# Substitutions in an antibody Fv modelled against a BrnT family toxin

Target, a BrnT family toxin from Acidobacteriota: MDNSNFDWDDANILHLAEHQVSPEEAEEVVLGDPMELQFAKSAQGEDRWEYLGETVPGRFLLVVISMRGEKVRVVTAYEPIRRLKLIYLRFRQETNERF

Starting Fv, with heavy (H:) and light (L:) chains each numbered sequentially: VH: EVQLQESGPSLVKPSQTLSLTCSVTGDSMKVVIRSWIRKFPGNKLEYMGYIFNKISTSYHPSLKSRISITRDTSKNQYYLQLNSVTTEDTATYYCARTEESYWGQGTSVTVSS VL: DIVLTQSPATLSVTPGDSVSLSCRASQSVENYLHWYQQKSHESPRLLIKYASTRASGIPSRFSGSGSGTDFTLSINSVETEDFGMYFCQQLYYSPYTFGGGTKLEIK

Backbone model:
Amino acid sequence: MDNSNFDWDDANILHLAEHQVSPEEAEEVVLGDPMELQFAKSAQGEDRWEYLGETVPGRFLLVVISMRGEKVRVVTAYEPIRRLKLIYLRFRQETNERF
Amino acid sequence: EVQLQESGPSLVKPSQTLSLTCSVTGDSMKVVIRSWIRKFPGNKLEYMGYIFNKISTSYHPSLKSRISITRDTSKNQYYLQLNSVTTEDTATYYCARTEESYWGQGTSVTVSS
Amino acid sequence: DIVLTQSPATLSVTPGDSVSLSCRASQSVENYLHWYQQKSHESPRLLIKYASTRASGIPSRFSGSGSGTDFTLSINSVETEDFGMYFCQQLYYSPYTFGGGTKLEIK
Repeated sequence: MDNSNFDWDDANILHLAEHQVSPEEAEEVVLGDPMELQFAKSAQGEDRWEYLGETVPGRFLLVVISMRGEKVRVVTAYEPIRRLKLIYLRFRQETNERF
Repeated sequence: EVQLQESGPSLVKPSQTLSLTCSVTGDSMKVVIRSWIRKFPGNKLEYMGYIFNKISTSYHPSLKSRISITRDTSKNQYYLQLNSVTTEDTATYYCARTEESYWGQGTSVTVSS
Repeated sequence: DIVLTQSPATLSVTPGDSVSLSCRASQSVENYLHWYQQKSHESPRLLIKYASTRASGIPSRFSGSGSGTDFTLSINSVETEDFGMYFCQQLYYSPYTFGGGTKLEIK
């Protein structure tokens, strides 16, 4: 199942809830071919990515993930400022024009 | 049943680019890490890197300047490109999804004049 | 990179012997450690996942233990089909490195 590749526990579920984001919304962004905003290693050395994307209904989110044993762990997710939404929309327009 | 199969040339000349394809069948998972691993003569395994979704990659530091892993989800394929090969890149190459123990059969690549 | 050191490099045993193979990590990988068997001309076969969980279809004579930096694969009563190479792999931090391997061979 697609959801079996995500590493959810009470800690990250509750953390996302502080930002009014459900696990399903974060998964929709990751699955929806998001724009990669940034890659970095965490303080402990793990790979981390920041994505900009939309949920299926169109809610715009920034989603931060890391990896745990080849599973995706959502570290945080939130609605970013409007400037980031404009950058994302420009990126999608430019990508579609190339293809 | 999930199956992975490597394809590509078995012989590549030094300084050329090695290009391999991994074809995936029976795997309906949308979010999964797709990996390339190679085994050198002498039974040494090297994890080369992975791709997550279409664009997010993580590579072995020693390969970072010359490796590319890409994916075409519409064809259920992902790819390895290794530039500027030398004889030290002679190995059996595997595509893999290791957490659930799916490995291709491996493809032997020789880099020689 | 996290370095995995396997020892011994070679184990020569008679069928029926029980053996232990060691994998030591250069830093803690918690339980993110897999064990593989690879016979000549075959792809690696997952034996143990997450340090101690047998993969599907693996005989109970195989078991894994350890956490952090020190891991052991045990084979109780080695059978003739068990001879070959054994590798550990960490999945804690990318690159998901492998150990140098232990060759299990007939005495």

Every structure and every effect on binding described here came from computation rather than experiment.

## The target's N-terminus and Glu70 loop

Round 1 tested H:M29I in CDR-H1, and the variant was predicted to bind about as strongly as the starting design. H:Met29 had rested against target Asn5. The shorter, branched isoleucine made no lasting contact, but H:Val32 moved onto Asn5, perhaps compensating. The starting design remained the current lead.

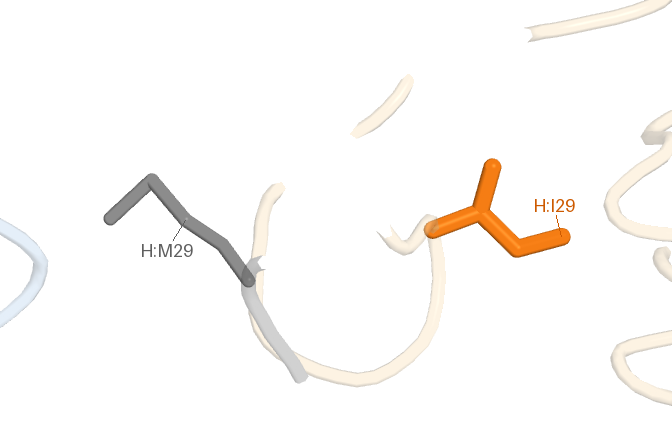
H:M29I, with the old binder laid onto the new pose, the old side chain gray and the new one orange; target residues, blue in these close-ups, are too distant to appear. Only one of the repeated predictions is pictured each time, with dashes for its possible hydrogen bonds; only those that persist from model to model count as bonds in the text.

Round 2, H:S56G/H:T98R, gave what was likely a far poorer binder than the current lead. In CDR-H2, H:Ser56 had hydrogen-bonded to target Glu36 and Tyr51 and leaned on Trp49, all of which glycine scarcely reached. In CDR-H3, H:Thr98 had held target Glu70 through both backbone and side chain, whereas arginine bonded to the Gly69 backbone instead. Either lost hydroxyl could have mattered, and new light-chain bonds to Glu70 evidently did not compensate.

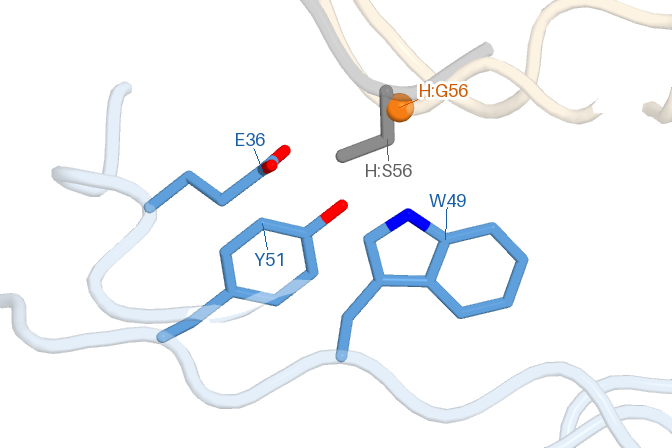
H:S56G beside target Glu36, Trp49 and Tyr51.

Round 3 compared H:E100D/L:Y96W with the current lead, and the predicted advantage went to the variant. In CDR-L3, L:Tyr96 had only grazed target Met67 and Glu70, while the broader tryptophan lay against Met67, Gly69 and Glu70. In CDR-H3, H:Glu100 had lacked a stable contact, and aspartate just brushed target Asn5 and Lys71. Framework H:Tyr47 also gained a hydrogen bond to Glu70. Better coverage of this loop was a plausible cause, although neither substitution was tested alone. Both were carried forward.

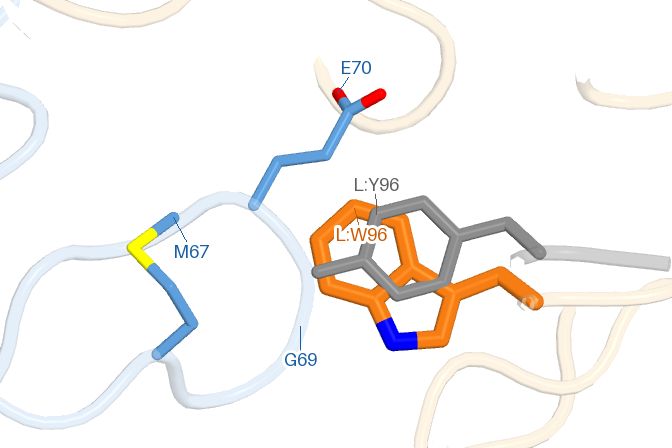
L:Y96W beside target Met67, Gly69 and Glu70.

In round 4, the H:M29F variant seemed in the model to bind about as strongly as the current lead, and was not retained. H:Met29 by now had no persistent contact. Phenylalanine reached target Asn3, while H:Lys54 lost a salt bridge to target Asp33. An aromatic ring apparently had little to gain on the polar N-terminal loop.

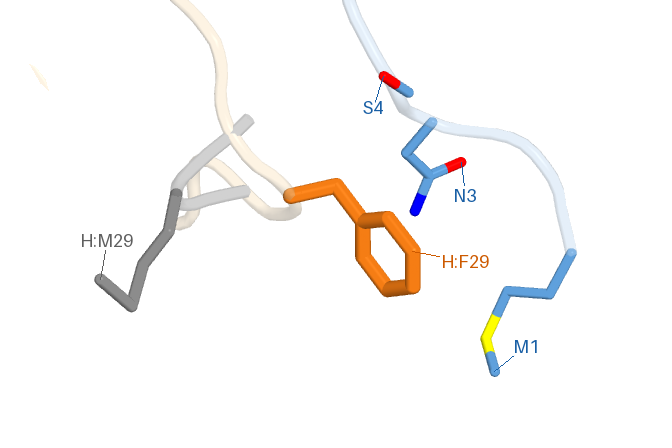
H:M29F, with the old binder laid onto the new pose, near target Met1, Asn3 and Ser4.

## CDR-H2 and the surrounding loops

Round 5, H:I55R/L:Y93E, produced a likely better binder than the current lead. In CDR-H2, H:Ile55 had hardly reached target Pro34 and Glu36. The long, positive arginine formed a salt bridge with target Asp33, while H:Lys54 gave up its own bridge and simply rested against that residue. In CDR-L3, glutamate kept the tyrosine's contact with target Gly45 but not with Gln44. Arginine may have been the better-placed partner for Asp33, though its share could not be separated. Both substitutions were kept.

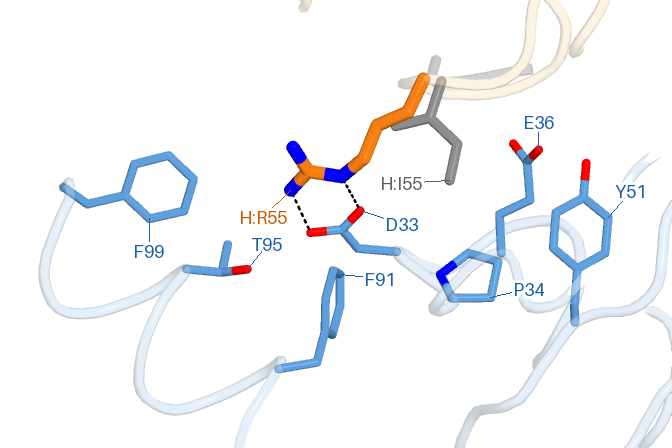
H:I55R among target residues including Asp33, Pro34, Glu36 and Phe91.

In round 6, H:F52W/H:S56D against the current lead, predicted binding favored the lead. Tryptophan touched the same largely hydrophobic patch as H:Phe52: target Val30, Trp49, Tyr51, Ile65, Met67 and Val72. Aspartate preserved the serine's hydrogen bond to Tyr51 but replaced the one to Glu36 with a close approach of negative charges. H:Asn53 also lost its bond to Tyr51. Repulsion, crowding by the larger ring, or both could have been responsible.

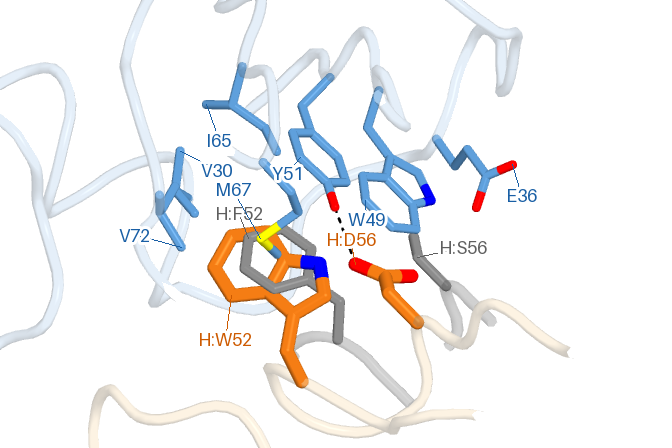
H:F52W/H:S56D with target residues including Glu36, Trp49, Tyr51 and Met67.

The round 7 variant, H:I33L/H:R55G, was predicted to bind far less strongly than the current lead. In CDR-H1, leucine lay against target Glu70 just as isoleucine had. Glycine abolished the salt bridge from H:Arg55 to target Asp33, and elsewhere H:Asp100 lost one to target Lys71. Removing the arginine was the more obvious explanation, but an effect of the leucine could not be excluded.

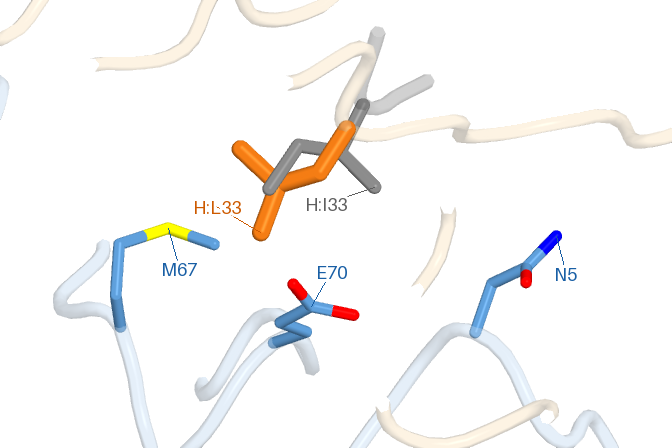
H:I33L near target Asn5, Met67 and Glu70.

Round 8, L:Y50A/L:S94W, likely yielded a much poorer binder than the current lead. Neither tyrosine nor alanine at L:50, in CDR-L2, engaged the target consistently. In CDR-L3, L:Ser94 had hydrogen-bonded to target Lys41, Gly45 and Asp47, including a backbone-to-backbone bond with Gly45. Tryptophan only skimmed these residues. Its bulk may have displaced the loop, although L:Tyr50 could also have had an indirect role.

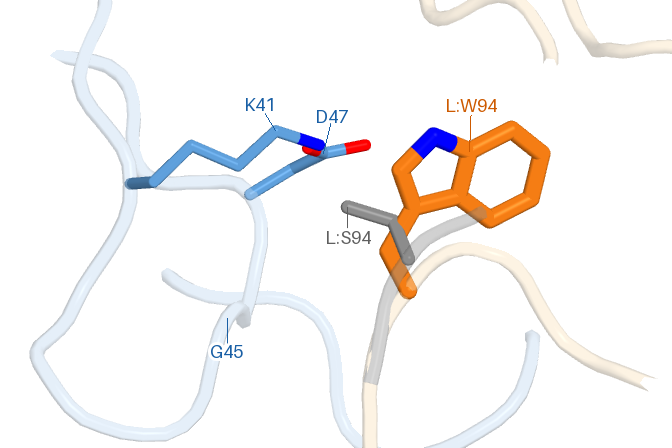
L:S94W beside target Lys41, Gly45 and Asp47.

Round 9 set H:F52L against the current lead, and the computed advantage lay with the variant, which became the new lead. Leucine retained only target Trp49 and Met67 from the phenylalanine's broad patch. However, H:Val32 now settled against target Phe6 and Val72, and H:Asn53 bonded to the backbone of target Val30. A smaller hydrophobic side chain may have let its neighbors sit closer, outweighing the contacts it gave up.

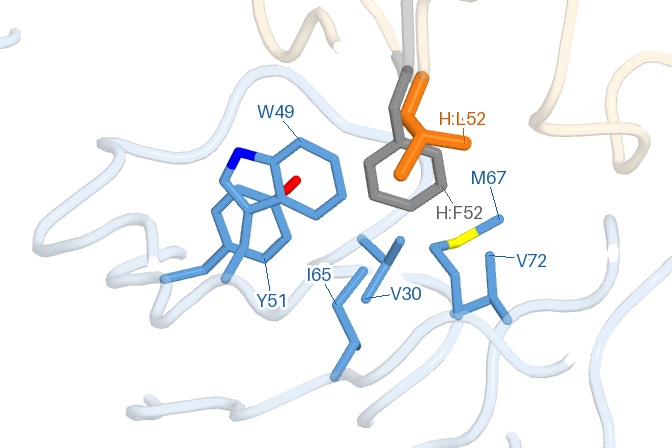
H:F52L with target Val30, Trp49, Tyr51, Ile65, Met67 and Val72.

In round 10, H:V31L/H:L52R appeared from the prediction to bind far less strongly than the current lead. Position H:31, in CDR-H1, stayed marginal with either residue. Arginine at H:52 kept Trp49 and Met67, reached Ile65 and bonded to Tyr51, but H:Tyr50 lost its hydrogen bond to target Asp47 and its contact with Trp49. Placing a charge in a hydrophobic patch was probably costly, though the pairing left this unproven.

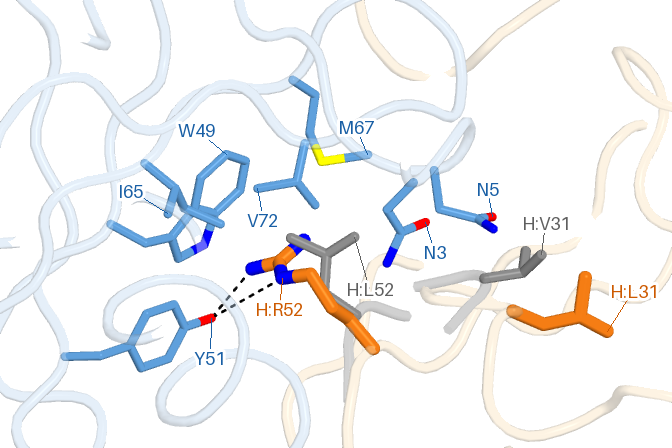
H:V31L/H:L52R with target residues including Asn5, Trp49, Tyr51 and Met67.

Round 11, H:S28G in CDR-H1, was likely on par with the current lead in predicted binding and was not adopted. Serine had touched target Asp2, whereas glycine merely brushed Asn3, and H:Lys30 gained a contact with target Phe6. This edge of the interface again seemed tolerant.

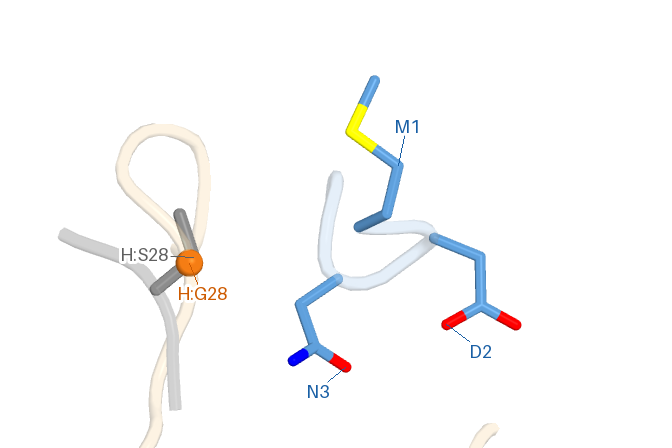
H:S28G near target Met1, Asp2 and Asn3.

Round 12, H:T57I against the current lead, ended in a predicted tie, leaving the lead unchanged. Both threonine and isoleucine at this CDR-H2 position only grazed target Trp49, so the added hydrophobicity presumably found little to cover.

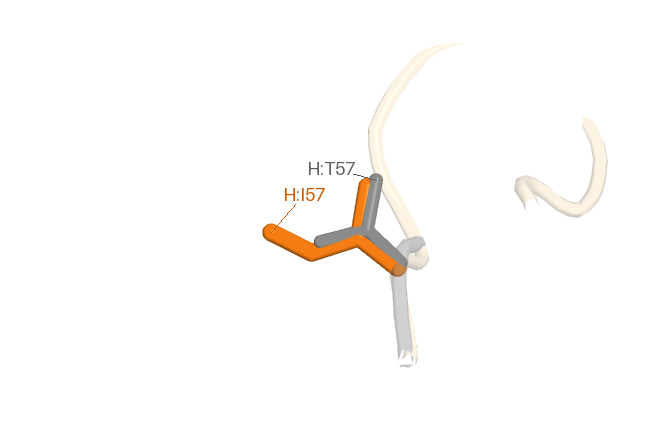
H:T57I, with no target residue near enough to be drawn.

## CDR-L3 and the target loops it faces

In round 13, the L:L91R variant was predicted to bind much less strongly than the current lead. Like leucine, arginine lay against target Gly69 and Glu70, and it added a salt bridge to Glu70. Yet L:Trp96 lost target Met67, and H:Val32 lost a backbone hydrogen bond to target Asn5. Glu70 already had hydrogen-bond partners, so the bridge may have offered too little to pay for accommodating a long, charged side chain.

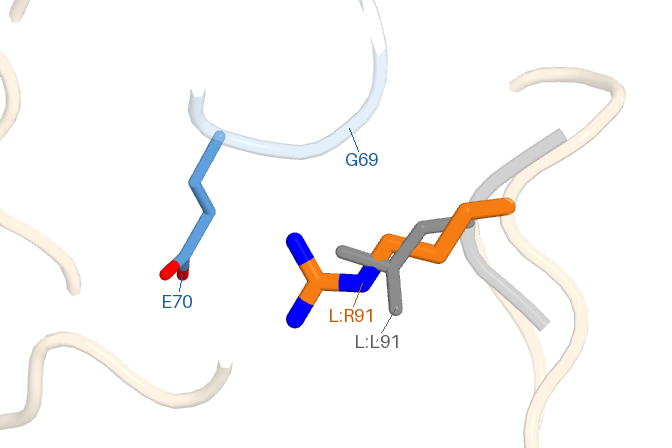
L:L91R beside target Gly69 and Glu70.

Round 14, H:I33A/L:Y92E, gave a binder likely on par with the current lead, and was not carried forward. Alanine largely surrendered the isoleucine's contact with target Glu70, while glutamate, like L:Tyr92, stayed at the fringe of target Gln44 and Glu46. L:Leu91 also left Glu70, but L:Tyr32 gained hydrogen bonds to the backbone of target Arg68 and Gly69, possibly balancing the losses.

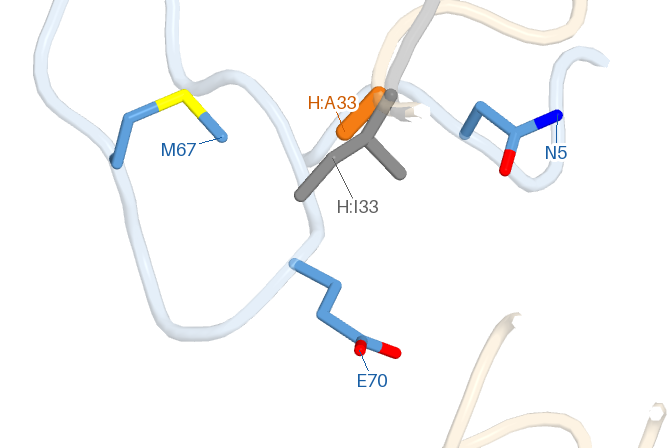
H:I33A near target Asn5, Met67 and Glu70.

Round 15 compared L:E93P with the current lead, and neither had a predicted advantage, so the lead stood. Proline rested on target Gly45 as glutamate had, and L:Tyr92 picked up target Gln44. The negative charge at L:93 therefore appeared dispensable.

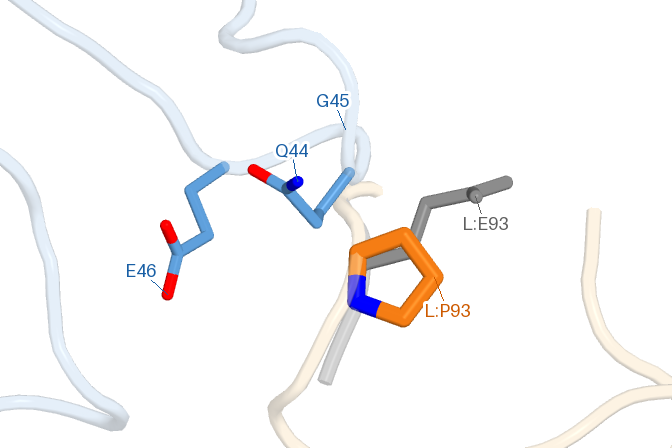
L:E93P beside target Gln44, Gly45 and Glu46.

In round 16, L:E93S/L:S94Y seemed in the model to bind about as strongly as the current lead, and was not retained. Serine at L:93 exchanged the Gly45 contact for a hydrogen bond to the backbone of target Gln44. Tyrosine at L:94 lost the hydrogen bonds to target Lys41 and Asp47, but lay against Asp47 and, unlike tryptophan in round 8, preserved the backbone bond to Gly45. That backbone pairing may have mattered more than side-chain size, although both comparisons involved another substitution.

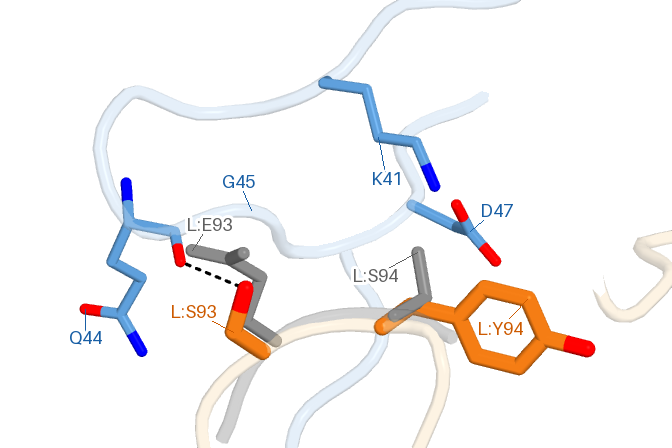
L:E93S/L:S94Y with target Lys41, Gln44, Gly45 and Asp47.

## The interface as a whole

The best design was the round 9 variant, carrying H:F52L/H:I55R/H:E100D/L:Y93E/L:Y96W. It was predicted to bind far better than the starting design, and its interface was modelled with confidence.

Its sequence was: VH: EVQLQESGPSLVKPSQTLSLTCSVTGDSMKVVIRSWIRKFPGNKLEYMGYILNKRSTSYHPSLKSRISITRDTSKNQYYLQLNSVTTEDTATYYCARTEDSYWGQGTSVTVSS VL: DIVLTQSPATLSVTPGDSVSLSCRASQSVENYLHWYQQKSHESPRLLIKYASTRASGIPSRFSGSGSGTDFTLSINSVETEDFGMYFCQQLYESPWTFGGGTKLEIK

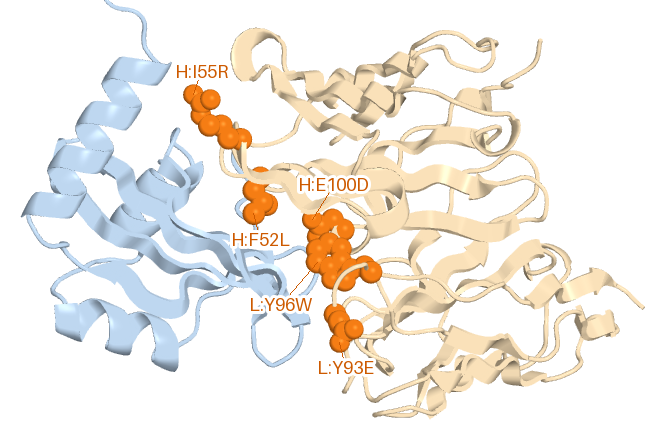
The complete final complex, with the target pale blue, the binder pale orange and side chains that differ from the start shown as orange spheres.

On the target's hydrophobic face, the predictions favored a moderate aliphatic residue, H:Leu52, against Trp49 and Met67, with H:Val32 covering Phe6, Leu31 and Val72. Around target Gly69 and Glu70, they favored L:Leu91 and the broad ring of L:Trp96, with hydrogen bonds from H:Thr98 and H:Tyr47. At the polar rim, they favored a small neutral hydroxyl at H:56 for target Glu36 and Tyr51, a long positive side chain at H:55 for Asp33, and a residue at L:94 that preserved backbone pairing with Gly45. Apart from H:52 and L:91, these preferences rested on paired substitutions or modelled contacts alone.

Positions H:28, H:29, H:57 and L:93 tolerated the changes tried. The predictions argued most directly against arginine at L:91, despite its salt bridge. More tentatively, they disfavored arginine or tryptophan at H:52, glycine at H:55, glycine or aspartate at H:56, arginine at H:98 and tryptophan at L:94. Overall, they favored side chains that left neighboring contacts intact over those that added contacts of their own at their neighbors' expense.